Fitting a nanobody to a helix and a strand edge

A strand edge offers backbone groups that need hydrogen-bond partners, while the greasy side chains beside it favor being covered. Meeting both demands is the chemical problem at this site on a DUF721 domain-containing protein from Acidobacteriota.

The target: MKQSRPVARQPQNALNQYVAALEEVYPAAKGRAHITVRSDNRVMVSVPLPTRVRERMRLFDQMAEVGTKLLLETDQYIILSGQ

The starting nanobody: QVQLQESGGGLVQAGGSLTLSCAVSGLTMSGYDFGWFRQAPGKEREFVAAIDQERGLRYYTDSVKGRFTISRDNAKNTVFLQMNSLKPEDTAVYYCAARDPSSSGLIVYDRTMEYWGQGTQVTVSS

Modelled complex:
């Protein structure tokens, strides 16, 4: 018997993990992130980005790694965006 | 016992603004997720905005991002939707909804909502 995947809970858990990881590596994101859900079920996490280019690129790299891991584990596509 | 009552709907010209309120009773607001959904004639109900209990994180559908702002005032037992730069395509009945944050699924899905208001009509004329 194939168990139905609890699809509804997995995507919210993935998003919660993504935001927690973001707040850990970039504490300035706390309380400032907004979520946009696109019609294709992609989730965009928008924050004020670091003003220094090197810090901003490092943040994108770190969060792309988190996003890829969660996509593979949960099939939920989550990406970082600027405000 | 849980009641959600929307107010603030009406007729407004394109480019205008409107604030919707959702008066909440029968639950402790700080323990719940809240959302706004809308339904235009002949269309399925769609997600507009939500605010979660865990982080106060705010969610928006793409077409309203930057124009609409969800907020809540726990002392007044009220959830708000500030709607700016309104367009005719925003015309719909707007519903307030609430859920226990332990519910399955993304906050943006109407099927995860346990309590619903009666709706308030927003009409945007060109």
């Amino acid at each position: 018997m194939k168990q139905s995947r609890p699809v509804a809970r997995q995507p919210q858990n993935a998003l919660n993990q993504y935001v927690a990881a973001l707040e850990e590596v970039y504490p300035a994101a706390k309380g400032r992130a907004h979520i946009t859900v696109r019609s294709d079920n992609r989730v965009m996490v928008s924050v004020p980005l670091p003003t220094r280019v090197r810090e901003r690129m490092r943040l994108f790299d770190q969060m792309a790694e988190v996003g890829t891991k969660l996509l593979l584990e949960t099939d939920q596509y989550i990406i970082l965006s600027g405000q | 016992q849980v009641q959600l009552q929307e107010s603030g709907g009406g007729l407004v010209q394109a480019g205008g603004s409107l604030t919707l309120s959702c008066a909440v009773s029968g639950l402790t607001m700080s323990g719940y997720d809240f959302g706004w959904f809308r339904q235009a004639p002949g269309k399925e109900r769609e997600f507009v905005a939500a605010i979660d209990q865990e982080r106060g994180l705010r969610y928006y559908t793409d077409s309203v991002k930057g124009r609409f702002t969800i907020s809540r005032d726990n002392a007044k037992n009220t959830v708000f939707l500030q709607m700016n730069s309104l367009k005719p395509e925003d015309t719909a009945v707007y519903y307030c909804a609430a859920r226990d944050p332990s519910s399955s699924g993304l906050i943006v899905y109407d099927r995860t909502m346990e309590y619903w208001g009666q709706g308030t009509q927003v009409t945007v004329s060109s």

Numbering runs sequentially along each chain, without an antibody scheme. The site spans the target's helical residues from P11 to V19 and strand residues including H34 to R38 and V43. Every structure and verdict here is computed, and no affinity is measured. Each round modifies the reference, the best design so far.

Problem: Is the L57P+I107L variant worse at binding than the reference?

Solution: Yes, it is predicted to be far worse. The binder's L57, in CDR2, covers target V19, A33 and I35, while I107, in CDR3, hydrogen-bonds to target Q12 through its backbone. The variant cannot be placed reliably. Proline may distort the neighboring strand pairing, though either change could be responsible.

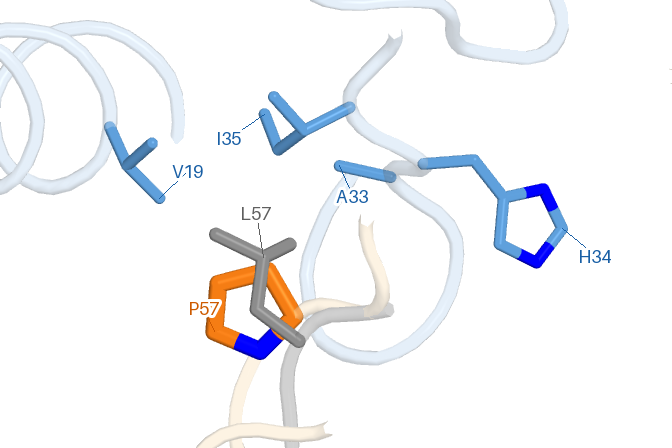
L57P near target V19, A33, H34 and I35, overlaid on the earlier pose, with the old side chain gray, the new orange and the target blue. These views use one predicted model apiece and draw its polar contacts as dashes; the description keeps to bonds found in a majority of the models.

Problem: Weaker or stronger: the binder with R55M+I107V?

Solution: Neither, by prediction, so the reference stays. In CDR2, R55's salt bridge to target E23 gives way to methionine resting against target N16 and V19, plausibly an even trade. V107 keeps the backbone bond to Q12.

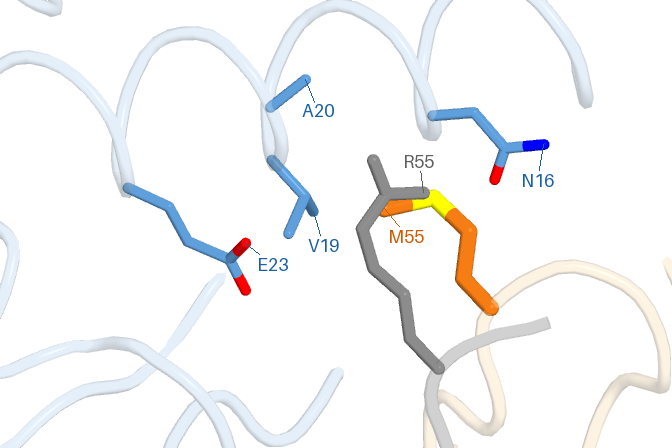
R55M with target N16, V19, A20 and E23.

Problem: I need a binder at least as good as the reference. Does R99I+R111H clear that bar?

Solution: No, its predicted binding falls short. Of these CDR3 arginines, R99 only grazes target Q12 and R111 has no lasting contact. The variant has no dependable placement, which such sparse contacts do not explain.

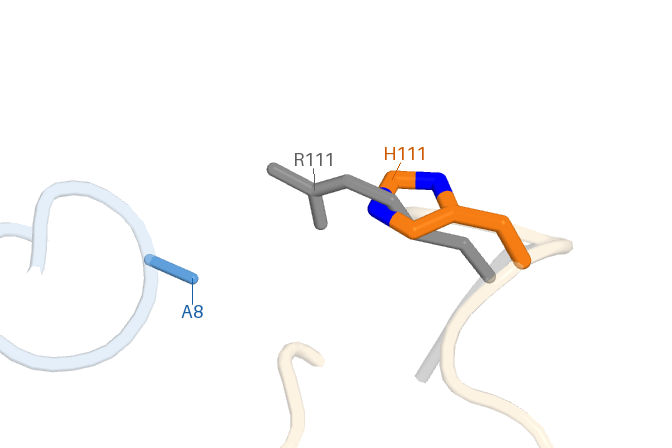
R111H near target A8, overlaid on the earlier pose.

Problem: Does Y109Q make binding worse?

Solution: No, the two are predicted to be comparable, and the reference stands. CDR3's Y109 hydrogen-bonds to target N41, whereas glutamine finds no steady partner. That bond appears dispensable.

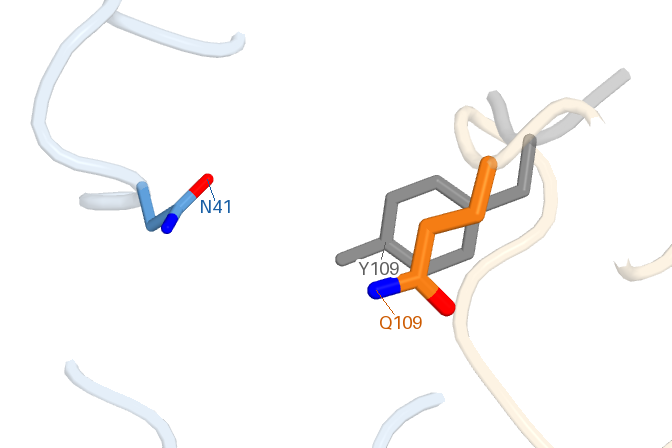
Y109Q with target N41.

Problem: Is binding weaker or stronger with L106W+T112A?

Solution: Stronger, as modelled, and this becomes the reference. In CDR3, L106 touches target P11 and Q12. Tryptophan keeps both, reaches V37 and V43, and hydrogen-bonds to Q12. Framework D62 gains a backbone bond with target V37 and contact with R38, while Y109 lets go of N41. A broad ring bridging helix and strand is the likely benefit, since position 112 stays off the target, but the changes are not tested separately.

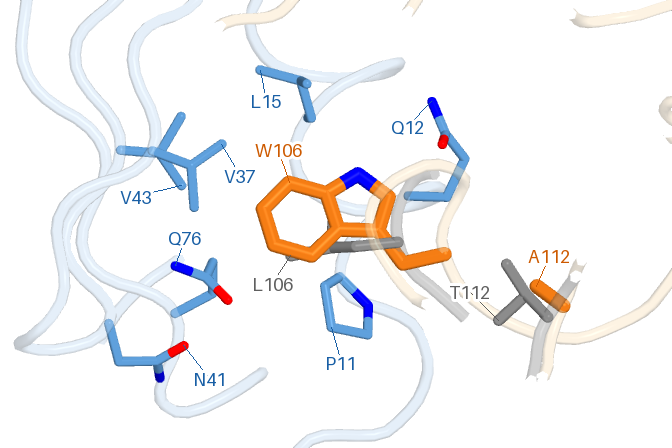
L106W+T112A with target P11, Q12, L15, V37, N41, V43 and Q76.

Problem: Does L57F+W106Y at least match the reference?

Solution: No, it is predicted to fall far short, with no trustworthy pose. Phenylalanine may crowd leucine's space by target V19 and I35, or tyrosine may fill tryptophan's hollow poorly.

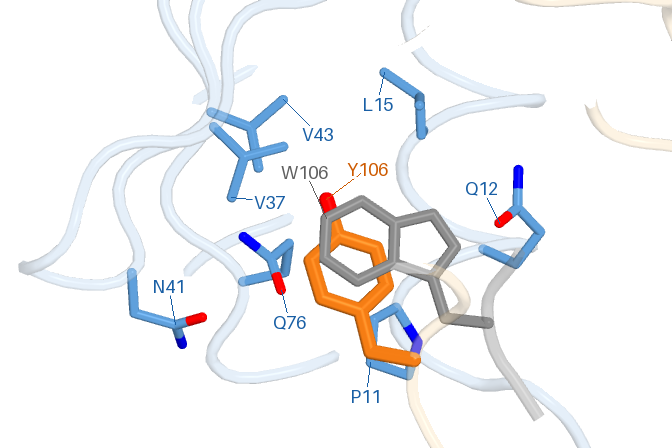
W106Y with target P11, Q12, L15, V37, N41, V43 and Q76.

Problem: Is S104T a worse binder than the reference?

Solution: No, it is predicted to be better, and it carries forward. Neither residue at this CDR3 position holds on to the target. However, W106 trades its Q12 hydrogen bond for contact with target L15, and I107 settles against Q12. Threonine's branched side chain may help shape the loop.

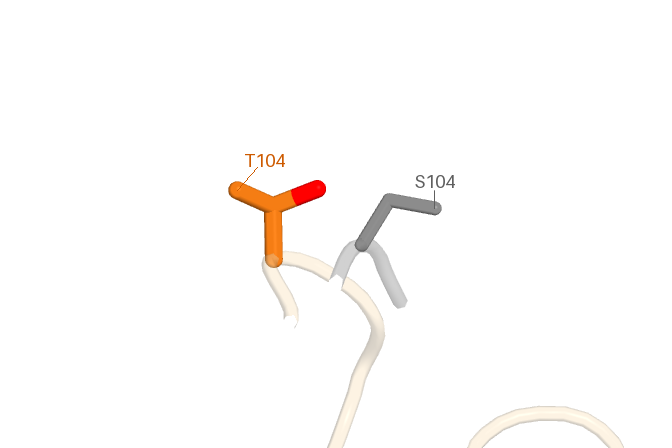
S104T, with no target residue close enough to draw.

Problem: Weaker or stronger with R58L+M113Y?

Solution: Weaker, the prediction says. In CDR2, L58 keeps arginine's backbone bond with target I35 and adds contact with H34. CDR3 position 113 stays off the target, yet I107 loses its hold on Q12, and W106 gives up L15 while regaining its Q12 bond. The cost seems to lie in CDR3's seating.

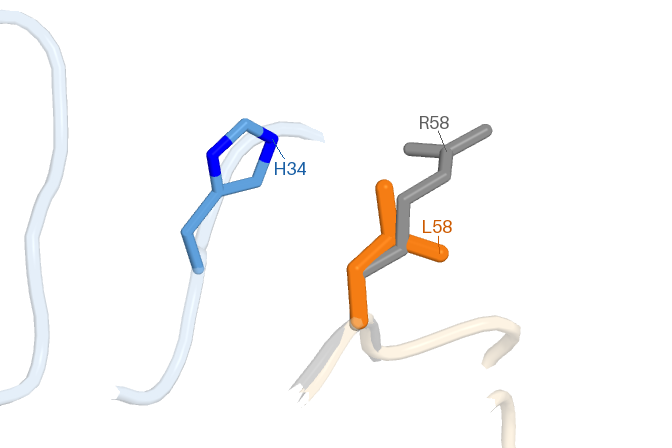
R58L with target H34.

Problem: Does R55Q+T104V meet the bar set by the reference?

Solution: No, it misses widely in the prediction. R55 touches target A20 and pairs with E23, whereas glutamine only brushes N16 and V19. V104, like threonine, makes no lasting contact, but L57 loses target I35, W106 loses L15 while regaining its Q12 bond, and I107 loses its backbone bond. Threonine's hydroxyl may matter to the loop, though the R55 change clouds that inference.

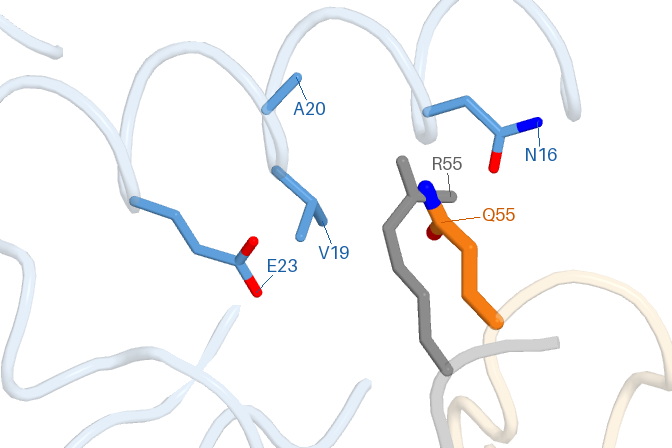
R55Q with target N16, V19, A20 and E23.

Problem: Is D33N+R58L worse at binding than the reference?

Solution: No, it is predicted to be better and becomes the reference. L58 again lies against target H34 and keeps the I35 backbone bond. The binder's position 33, in CDR1, has no steady contact before or after, and R55's salt bridge disappears. Since R58L features in both a loss and a gain, its accompanying change evidently matters, and leucine alone cannot take the credit.

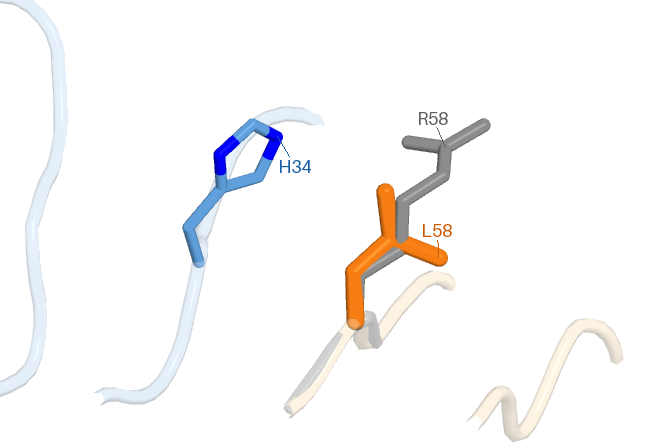
R58L with target H34.

Problem: Does M29F+G31N weaken or strengthen binding?

Solution: Neither, in the model, so it is not kept. Both CDR1 positions remain without steady target contacts, which fits the unchanged result.

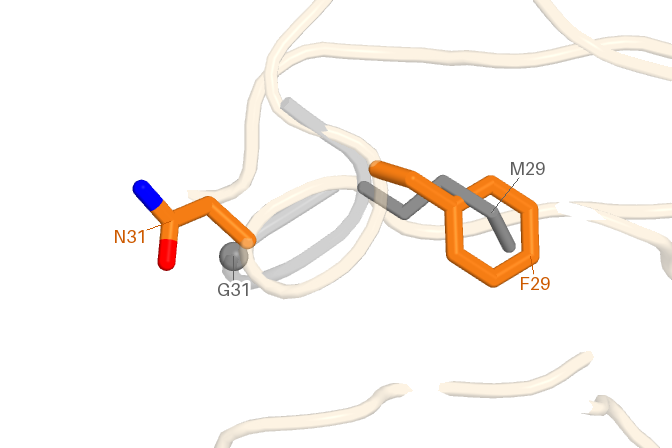
M29F+G31N, with no target residue close enough to draw.

Problem: Is L58S+Y59F at least as good as the reference?

Solution: No, predicted binding is far weaker. S58 keeps the backbone bond but loses target H34. In CDR2, F59 still covers target L15 and I35, but lacks the hydroxyl that Y59 bonds to Q12. I107's bond to Q12 also goes, and the return of R55's salt bridge does not compensate. The bonds around Q12 may support one another.

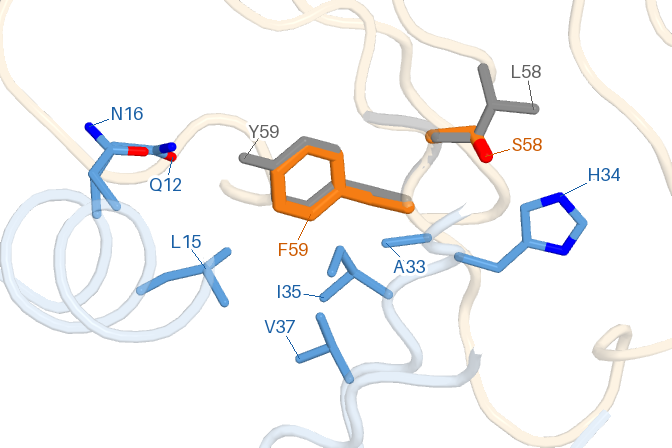
L58S+Y59F with target Q12, L15, N16, A33, H34, I35 and V37.

Problem: Is L58N+Y59M worse than the reference?

Solution: Yes, far worse by prediction, and its placement is uncertain. Asparagine probably covers target H34 less well than leucine, and methionine offers neither tyrosine's ring against L15 and I35 nor its hydroxyl for Q12.

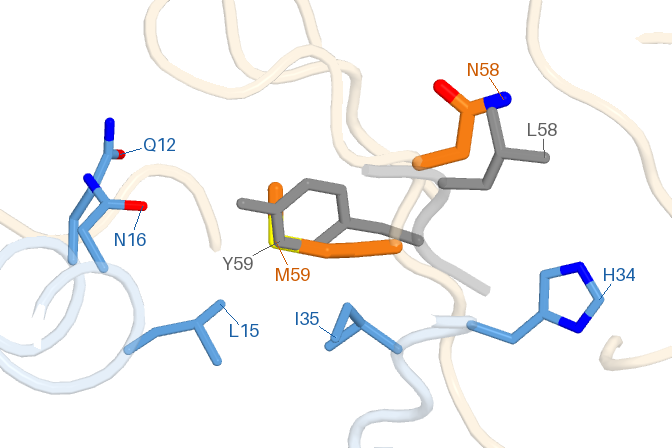
L58N+Y59M with target Q12, L15, N16, H34 and I35, overlaid on the earlier pose.

Problem: Weaker or stronger: the binder with D110V+R111G?

Solution: Neither, as computed, and the reference holds. These CDR3 positions have no stable target contact in either design. Tolerance of glycine at 111 hints that R99I caused the earlier R99I+R111H loss, without proving it.

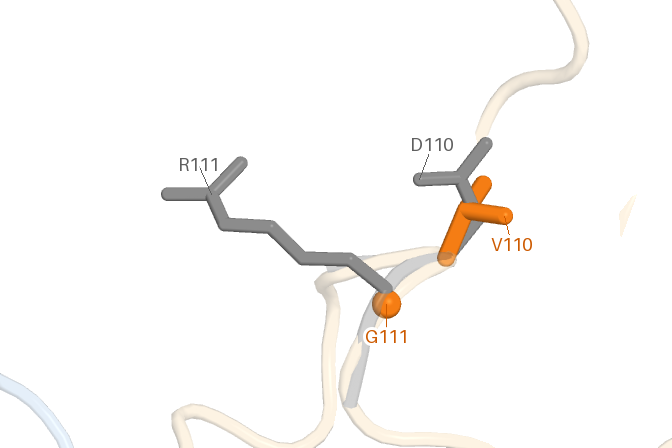
D110V+R111G, with no target residue close enough to draw.

Problem: Does Y59I+W106T reach the reference's level?

Solution: No, it is predicted to land far below. I59 retains target L15 and I35 but cannot bond to Q12. T106 leaves tryptophan's hollow to touch and hydrogen-bond with target Q76, and the pose shifts. Binder E54 gains target N16 and R55 regains A20 and E23, but L58 loses H34 and I107 loses its Q12 bond. These new contacts seem a poor substitute for the aromatic anchors.

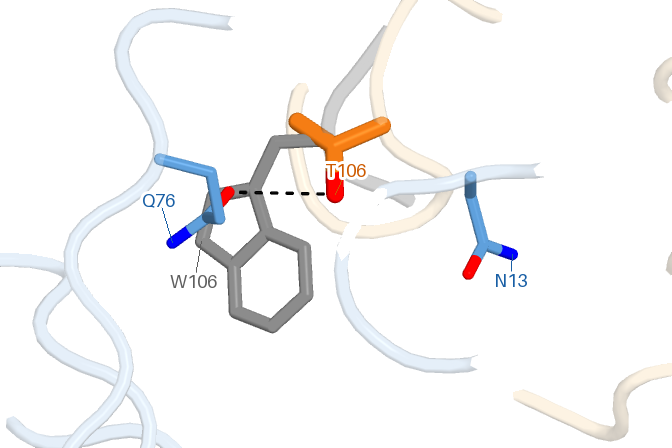
W106T with target N13 and Q76, the old binder overlaid on the new pose.

Problem: Is Y59D+I107L worse at binding than the reference?

Solution: Yes, predicted binding is far worse, and no convincing pose emerges. Aspartate would put a charge against greasy target L15 and I35. Leucine may also disturb I107's fit at Q12, although it is never tested alone.

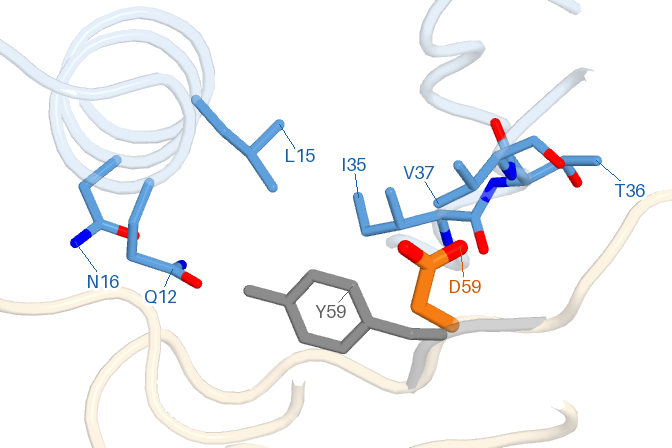
Y59D with target Q12, L15, N16, I35, T36 and V37, overlaid on the earlier pose.

The best design carries D33N+R58L+S104T+L106W+T112A. It is predicted to bind far better than the start, with a confidently modelled interface.

Its sequence: QVQLQESGGGLVQAGGSLTLSCAVSGLTMSGYNFGWFRQAPGKEREFVAAIDQERGLLYYTDSVKGRFTISRDNAKNTVFLQMNSLKPEDTAVYYCAARDPSSTGWIVYDRAMEYWGQGTQVTVSS

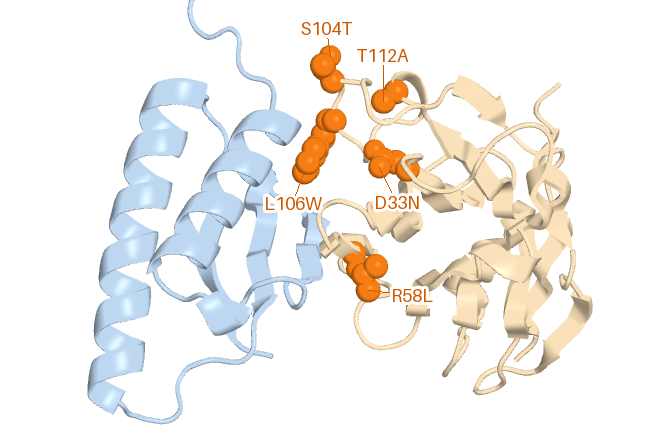
The final complex, with the target pale blue, the binder pale orange and side chains that differ from the start as orange spheres.

For this target, the predictions favor backbone pairing from binder positions 58, 60 and 62 to target I35 and V37, with nonpolar cover alongside: L57 over target V19 and I35, L58 against H34 and V108 against V37. They favor tyrosine at binder 59, covering L15 and I35 while bonding to Q12, and tryptophan at 106, spanning helix and strand. In CDR3, threonine suits 104, and isoleucine or valine at 107 preserves the backbone bond to Q12. The bonds to target E23 and N41 look optional. Proline or extra bulk at 57, small polar residues at 58, and replacements for Y59 or W106 look best avoided, with the caution that each loses in combination with another change.